Side Chains at the Interface of a Nanobody and HPr

The starting design was a nanobody (VHH) that sat against a largely helical face of its target, the bacterial phosphocarrier protein HPr from the Terrabacteria group. All structures and outcomes here were computed, and none was measured in an assay.

Target sequence: MLSQEVVIRNRSGLHARPAACFVEEAKRFQCDLSIDLEGRKGNCKSVISLLKLGINAGATVRIEAAGCDEEAALSGLIAVLNRLTANEGES

Starting nanobody: EVQLLESGGGEVQPGGSLRLSCAASGFTVSSSYMSWYRQAPGKQREWVSTIDPDGSTYYAESVKGRFTISRDNAKNTLYLQMSSLRAEDTAVYYCAKFDVVYDMTPSNPLDYWGQGTLVTVKP

Predicted complex (target, then binder):
Amino acid sequence: MLSQEVVIRNRSGLHARPAACFVEEAKRFQCDLSIDLEGRKGNCKSVISLLKLGINAGATVRIEAAGCDEEAALSGLIAVLNRLTANEGES
Amino acid sequence: EVQLLESGGGEVQPGGSLRLSCAASGFTVSSSYMSWYRQAPGKQREWVSTIDPDGSTYYAESVKGRFTISRDNAKNTLYLQMSSLRAEDTAVYYCAKFDVVYDMTPSNPLDYWGQGTLVTVKP
Repeated sequence: MLSQEVVIRNRSGLHARPAACFVEEAKRFQCDLSIDLEGRKGNCKSVISLLKLGINAGATVRIEAAGCDEEAALSGLIAVLNRLTANEGES
Repeated sequence: EVQLLESGGGEVQPGGSLRLSCAASGFTVSSSYMSWYRQAPGKQREWVSTIDPDGSTYYAESVKGRFTISRDNAKNTLYLQMSSLRAEDTAVYYCAKFDVVYDMTPSNPLDYWGQGTLVTVKP
């Protein structure tokens, strides 16, 4: 199991299209992927789960990956977050 | 061209009801995730409700049991029926469209939002 804290920097946070992009990347991997915001956990492979967390710009989240492709999954999700920031800009 | 036009906002007393409408053009509402968001003054935008293409509905805990999302596919319109309104529901309400399919094309706008409609619940 790997885990990493990340600050969400894109202007929209993980809502709407950015949430969908994050989820689509997560679905590419076989491992279990969870995201934690202030003790509330969500499933990285479920758009509705992410929307319920209410992850706004500036939030610090912990992404946990557990499974055979956990290293690639964590790296891929962080890359998506970086691309979201590059495309939308920071808050 | 995708357009989303909200209407139905206004002032209401606590415990009152309003129905918001979002007239859509340039796409079919039943083919997308359709959502309502709201933003109170000085606060970040907050997810309220979503209806998925299958017609399943989802709600933020703060509105569950009081708000109902629906759509009319013949009119290509999304609705939010709000009941038992409280002062904390005061916000600009936005209609939003998104797909779960990845598209990070830099030259294409990825967010489709309406202009918003103001709901004010008086103290």

Numbering runs sequentially along each chain, without an antibody scheme, and target residues carry the label HPr.

In the framework, Tyr37 met HPr His15 and Ala16, Gln44 hydrogen-bonded to HPr Asn56, and Trp47 covered HPr Leu51 and Lys52. Thr50 and Tyr58 of the CDR2 loop rested against HPr Ile48. In CDR3, Phe98 lay among HPr Ala16, Arg17, Ala20 and Val47, while Tyr102 and Met104 reached HPr Cys21 and Arg83. This design was the first parent sequence, the best so far against which mutations were compared.

Round 1. The modeled mutations were p.Tyr59Glu/p.Tyr102Glu, and they appeared to leave binding about the same. Tyr59 in CDR2 had only grazed HPr Lys52. Glu102 gave up the tyrosine's contact with HPr Cys21 and its hydrogen bond to HPr Arg83, so these seemed dispensable in the starting design, which remained the parent sequence.

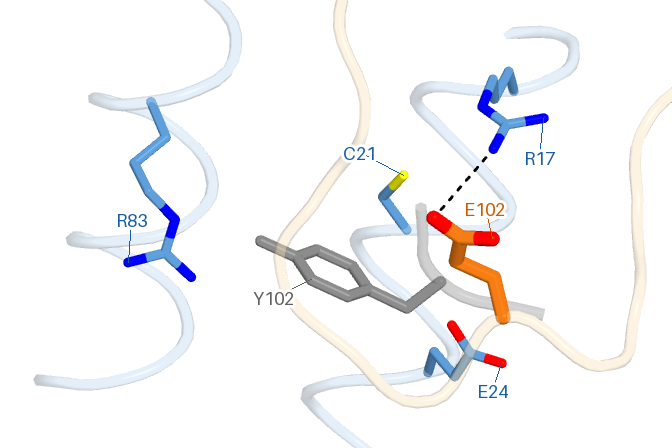
p.Tyr102Glu, with the old side chain gray, the new one orange, and HPr Arg17, Cys21, Glu24 and Arg83 blue. Dashes in these pictures mark polar contacts in a single prediction; some don't hold up in repeat predictions, and the text doesn't count them.

Round 2. With p.Tyr58Ser/p.Tyr102Asp, predicted affinity stayed roughly where it was. The small Ser58 still reached HPr Ile48, whereas Asp102 had no lasting partner. An acid at position 102 was again tolerated within a pair, but the pair was not kept.

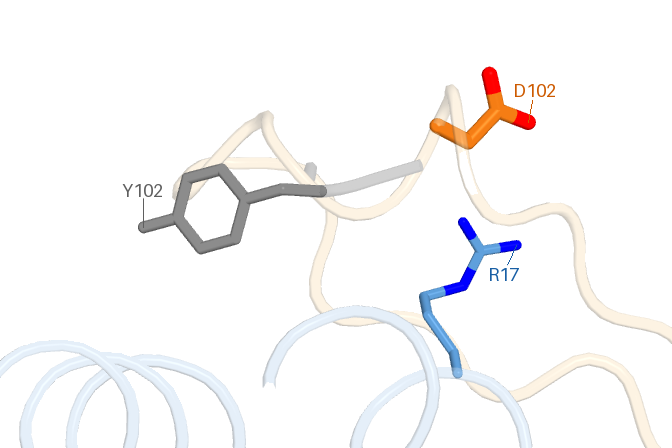
p.Tyr102Asp, shown with HPr Arg17.

Round 3. Where p.Tyr58Val was made, computed affinity slipped. Tyrosine had leaned on HPr Ile48, but the variant could not be placed reliably. Since serine had been tolerated in round 2, loss of the ring alone was an insufficient explanation.

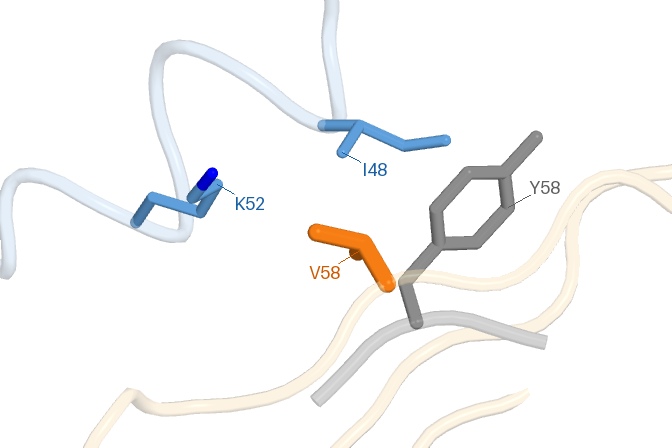
p.Tyr58Val, with HPr Ile48 and Lys52.

Round 4. When p.Val100Leu was introduced into CDR3, binding was predicted to improve greatly. Valine had only brushed HPr Ala20 and Glu24. Leucine settled against HPr Ala20 and Val47, and Phe98 gained HPr Leu51, although Gln44 lost its hydrogen bond. The longer side chain probably filled this nonpolar patch better. The variant became the parent sequence.

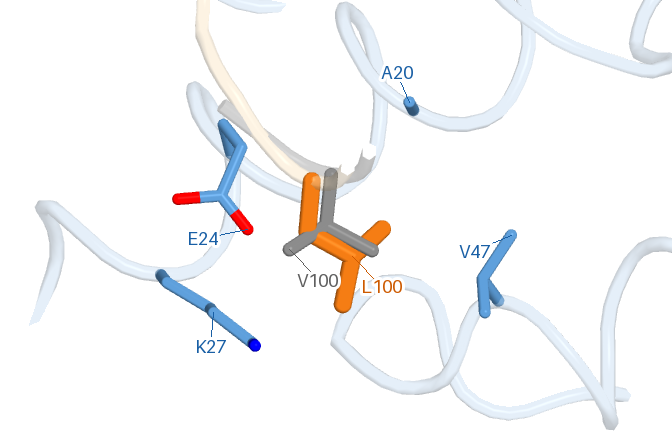
p.Val100Leu, with HPr Ala20, Glu24, Lys27 and Val47.

Round 5. Modeled next was p.Val101Tyr, in CDR3, and it appeared to impair binding. Valine had lightly touched HPr Cys21 and Glu24, and tyrosine skimmed only the latter. Neighboring Tyr102 exchanged its contact with HPr Glu24 and hydrogen bond to HPr Arg83 for contact with HPr Arg17, suggesting that the ring displaced the loop.

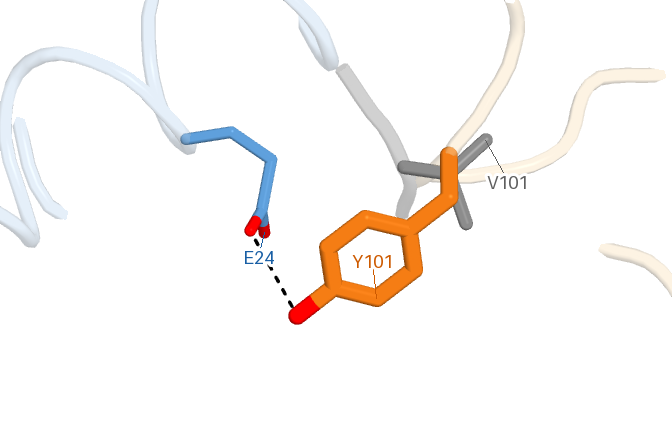
p.Val101Tyr, shown with HPr Glu24.

Round 6. With p.Tyr59Glu alone, expected affinity hardly moved. Both side chains merely grazed HPr Lys52, and the new negative charge formed no salt bridge with it. The position seemed peripheral, and the parent sequence was unchanged.

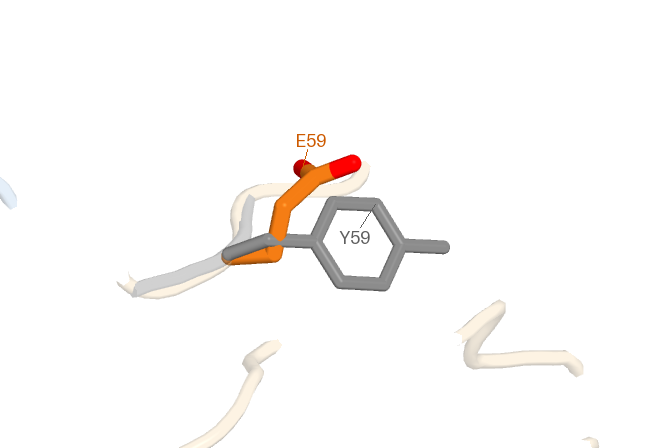
p.Tyr59Glu, with no HPr residue near enough to draw.

Round 7. Where p.Asn108Glu/p.Pro109Leu was made in CDR3, predicted affinity climbed. Both old residues had brushed HPr Arg17. Glu108 now just reached HPr Arg11, and Leu109 had no consistent partner. Phe98 gained HPr Ala20, while Tyr102 lost HPr Glu24. Charge attraction or a backbone freed from proline may have helped, but the contacts did not settle the cause. Both mutations entered the parent sequence.

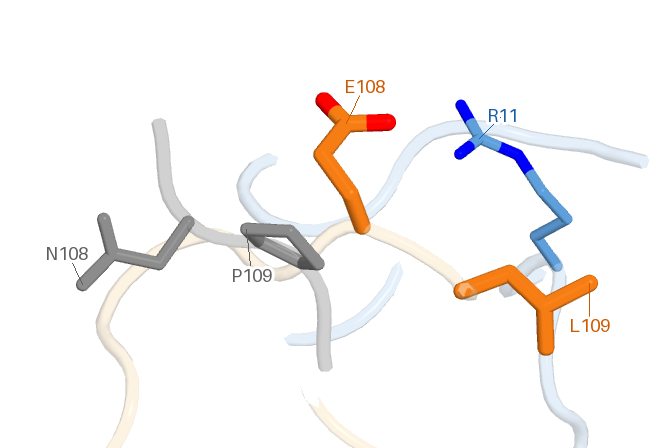
p.Asn108Glu/p.Pro109Leu, with HPr Arg11.

Round 8. When p.Met104Val/p.Tyr112Trp was introduced into CDR3, modeled binding weakened. Methionine had lain against HPr Cys21, Arg83 and Leu84, its backbone hydrogen-bonded to HPr Asn87. Valine only skimmed the first two, while Trp112 preserved contact with HPr Arg17. Lost reach at position 104 was a plausible cause, though neither mutation was tested alone.

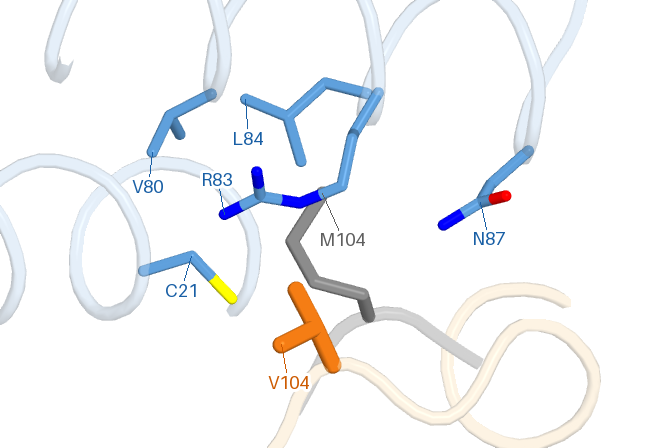
p.Met104Val, with HPr Cys21, Val80, Arg83, Leu84 and Asn87.

Round 9. The pair p.Val101Tyr/p.Met104Ile was modeled, and it appeared to impair binding severely. Tyr101 only grazed HPr Glu24, and Ile104 held none of methionine's contacts. Tyr102 lost HPr Val80 and Arg83, and Asp103 lost HPr Arg17. Isoleucine, like valine, branches near the backbone and may have substituted poorly for flexible methionine, but its share of the loss was not isolated.

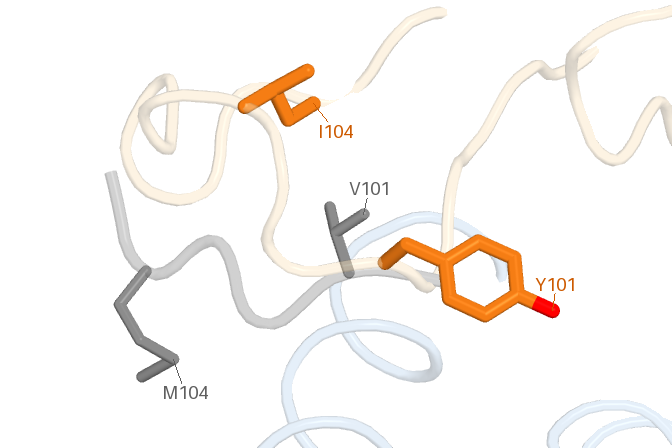
p.Val101Tyr/p.Met104Ile, with no HPr residue close enough to show.

Round 10. With p.Val101Met, computed affinity fell. Of valine's light contacts with HPr Ala20, Cys21 and Glu24, only the last survived. Tyr102 and Asp103 lost the same partners as in round 9, so even a flexible replacement seemed able to unsettle its neighbors.

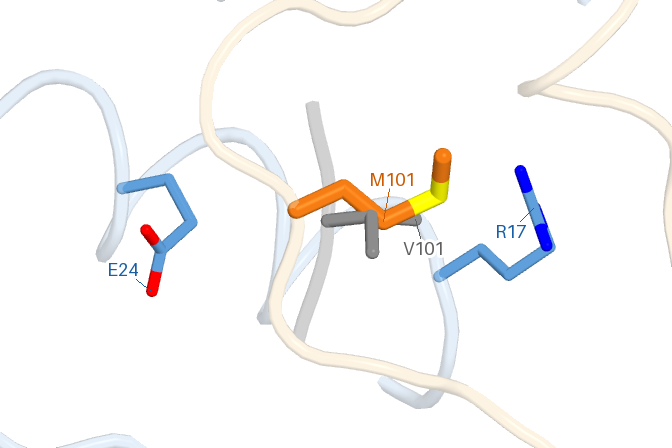
p.Val101Met, with HPr Arg17 and Glu24.

Round 11. Where p.Thr50Phe/p.Tyr58Trp was made, predicted affinity dropped steeply. Both original CDR2 residues had rested on HPr Ile48. Two larger side chains may have crowded that spot, but no dependable arrangement of the complex emerged to confirm it.

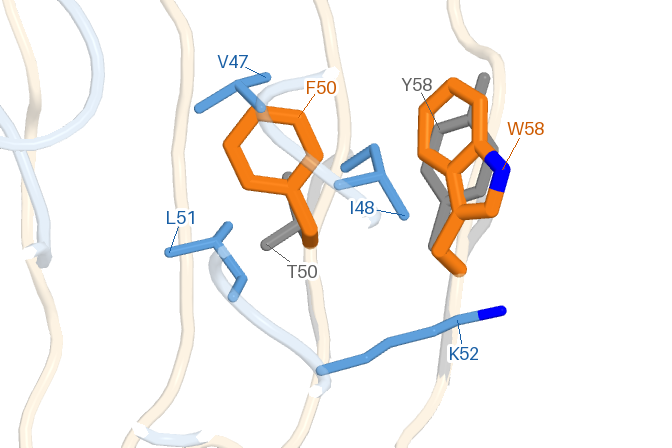
p.Thr50Phe/p.Tyr58Trp, with HPr Val47, Ile48, Leu51 and Lys52.

Round 12. When p.Val101Tyr was introduced alone into the current parent sequence, binding was expected to weaken. Tyrosine kept only a faint touch on HPr Glu24, while Tyr102 lost HPr Val80 and Arg83, and Asp103 lost HPr Arg17. The decline was milder than in round 9, suggesting that Ile104 had added to the damage there.

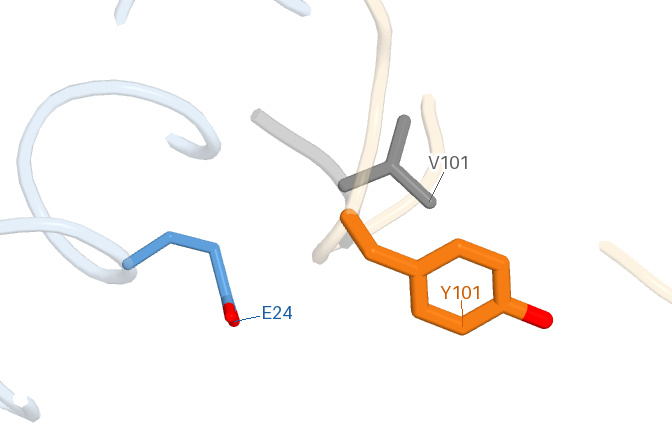
p.Val101Tyr, drawn with HPr Glu24.

Round 13. The modeled pair was p.Tyr102Asp/p.Asp111Glu, both in CDR3, and it appeared to impair binding greatly. The nanobody sat differently: residue 102 left HPr Val80 and Arg83 for HPr Lys27, Ser46 and Ile48, and the previously unengaged residue 111 formed a salt bridge with HPr Arg17. These new contacts apparently did not compensate for the old arrangement. Asp102 had been tolerated in round 2, so the different background or the accompanying mutation may have mattered.

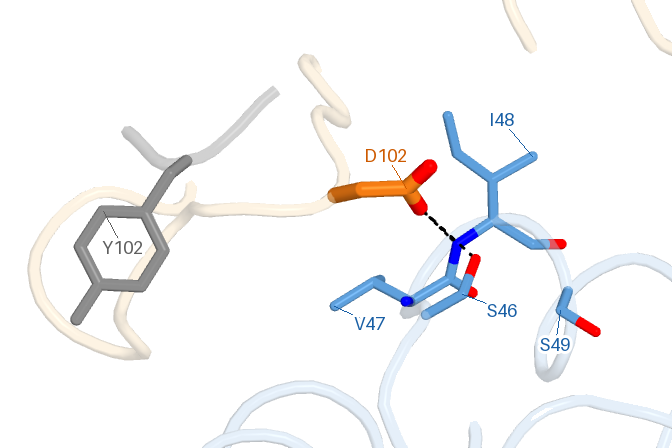
p.Tyr102Asp, with HPr Ser46, Val47, Ile48 and Ser49.

Round 14. With p.Val101Ile/p.Tyr112Lys, predicted affinity rose. Isoleucine retained valine's light contacts with HPr Ala20, Cys21 and Glu24, while Lys112 gave up tyrosine's contact with HPr Arg17. Isoleucine shares valine's beta branch, which may have preserved the loop's shape, but the contacts did not explain the gain. Both mutations joined the parent sequence.

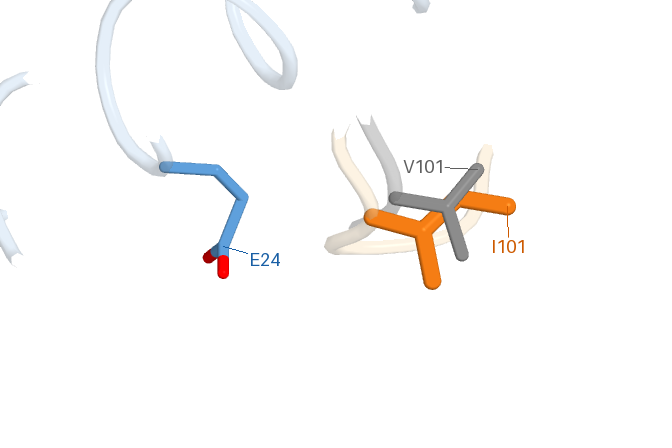
p.Val101Ile, shown with HPr Glu24.

Round 15. Where p.Ile101Tyr/p.Pro106Ser was made in CDR3, computed affinity fell sharply. Tyr101 brushed only HPr Glu24, and Ser106 lost proline's faint touch on HPr Asn87. Tyr102 and Met104 both left HPr Val80, and Tyr102 also left HPr Cys21, although Asp111 gained HPr Arg17. This resembled the earlier Tyr101 variants, though removing proline may have contributed.

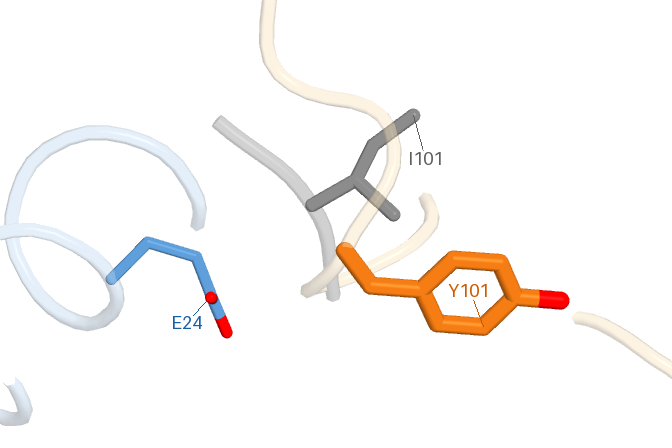
p.Ile101Tyr, shown with HPr Glu24.

Round 16. When p.Tyr58His/p.Asp103Glu was introduced, binding was predicted to weaken. His58 still met HPr Ile48. In CDR3, Glu103 stayed against HPr Arg17 but lacked aspartate's salt bridge. The extra methylene may have misplaced the charge, although an effect of histidine could not be excluded.

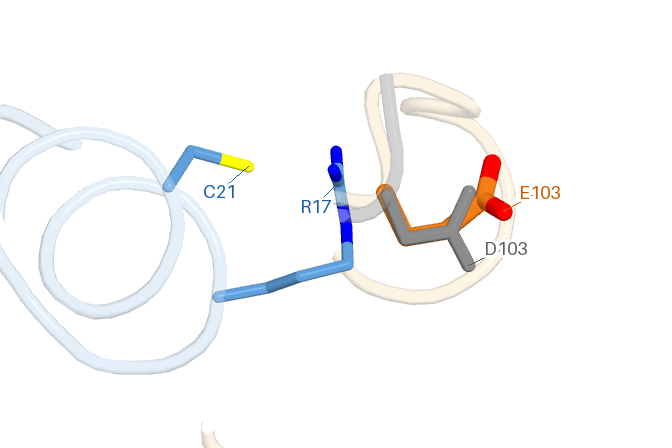
p.Asp103Glu, with HPr Arg17 and Cys21.

Round 17. Modeling p.Thr50Val/p.Phe98Tyr suggested severely impaired binding. Thr50 had touched HPr Ile48, and Phe98 had nestled among HPr Ala16, Val47 and Leu51. Burying a hydroxyl in that nonpolar patch could have been costly, as could removing one at position 50, but the variant's placement was too uncertain to tell.

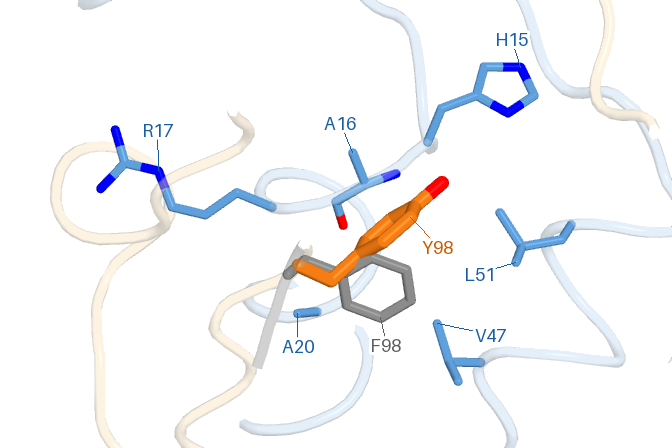
p.Phe98Tyr, with HPr His15, Ala16, Arg17, Ala20, Val47 and Leu51.

Round 18. With p.Tyr33Leu/p.Leu110Gln, expected affinity fell a long way. Tyr33 in CDR1 had covered HPr Val47, and Leu110 in CDR3 had grazed HPr Arg17. The pair removed an aromatic ring and made a nonpolar side chain polar, but without a trustworthy model of the complex the cause stayed open.

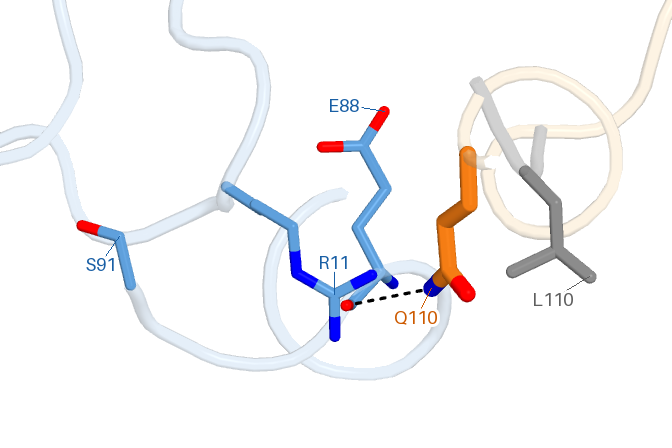
p.Leu110Gln, with HPr Arg11, Glu88 and Ser91.

The best design was the parent sequence from round 14, carrying p.Val100Leu/p.Val101Ile/p.Asn108Glu/p.Pro109Leu/p.Tyr112Lys. It was predicted to bind far better than the start, and its interface was modeled with confidence.

Final nanobody: EVQLLESGGGEVQPGGSLRLSCAASGFTVSSSYMSWYRQAPGKQREWVSTIDPDGSTYYAESVKGRFTISRDNAKNTLYLQMSSLRAEDTAVYYCAKFDLIYDMTPSELLDKWGQGTLVTVKP

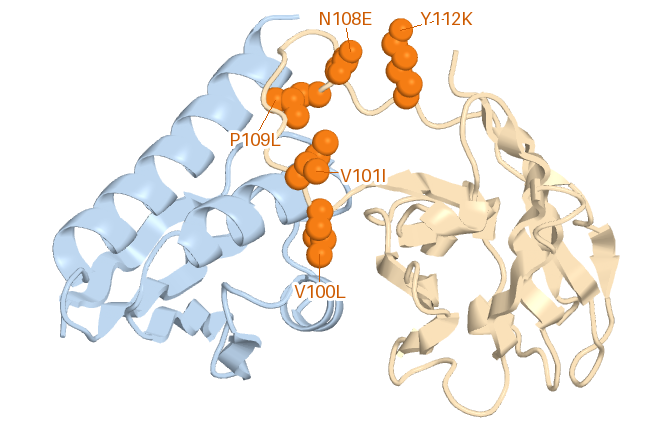
The final complex, with HPr pale blue, the nanobody pale orange and side chains differing from the start as orange spheres.

The predictions favored a binder that covered HPr's nonpolar patches. Tyr33, Trp47, Phe98 and Leu100 shared HPr Ala16, Ala20, Val47 and Leu51, with Leu100 the only gain traced to a single mutation. Thr50 and Tyr58 held HPr Ile48, while Tyr37 and Gln44 supplied hydrogen bonds. Tyr102 and a long, unbranched Met104 covered HPr Cys21, Val80 and Arg83, and the short acid Asp103 paired with HPr Arg17. In the final model, nonpolar Leu109 also lay against HPr Arg17, Leu84 and Asn87. Position 101 suited beta-branched valine or isoleucine, apparently because they kept its neighbors in place.

The predictions disfavored tyrosine or methionine at 101 and valine at 58. On the less direct evidence of paired mutations, they also argued against beta branching at 104, a longer acid at 103, a hydroxyl on the ring at 98, enlarging 50 and 58 together, and replacing Tyr33 and Leu110 together.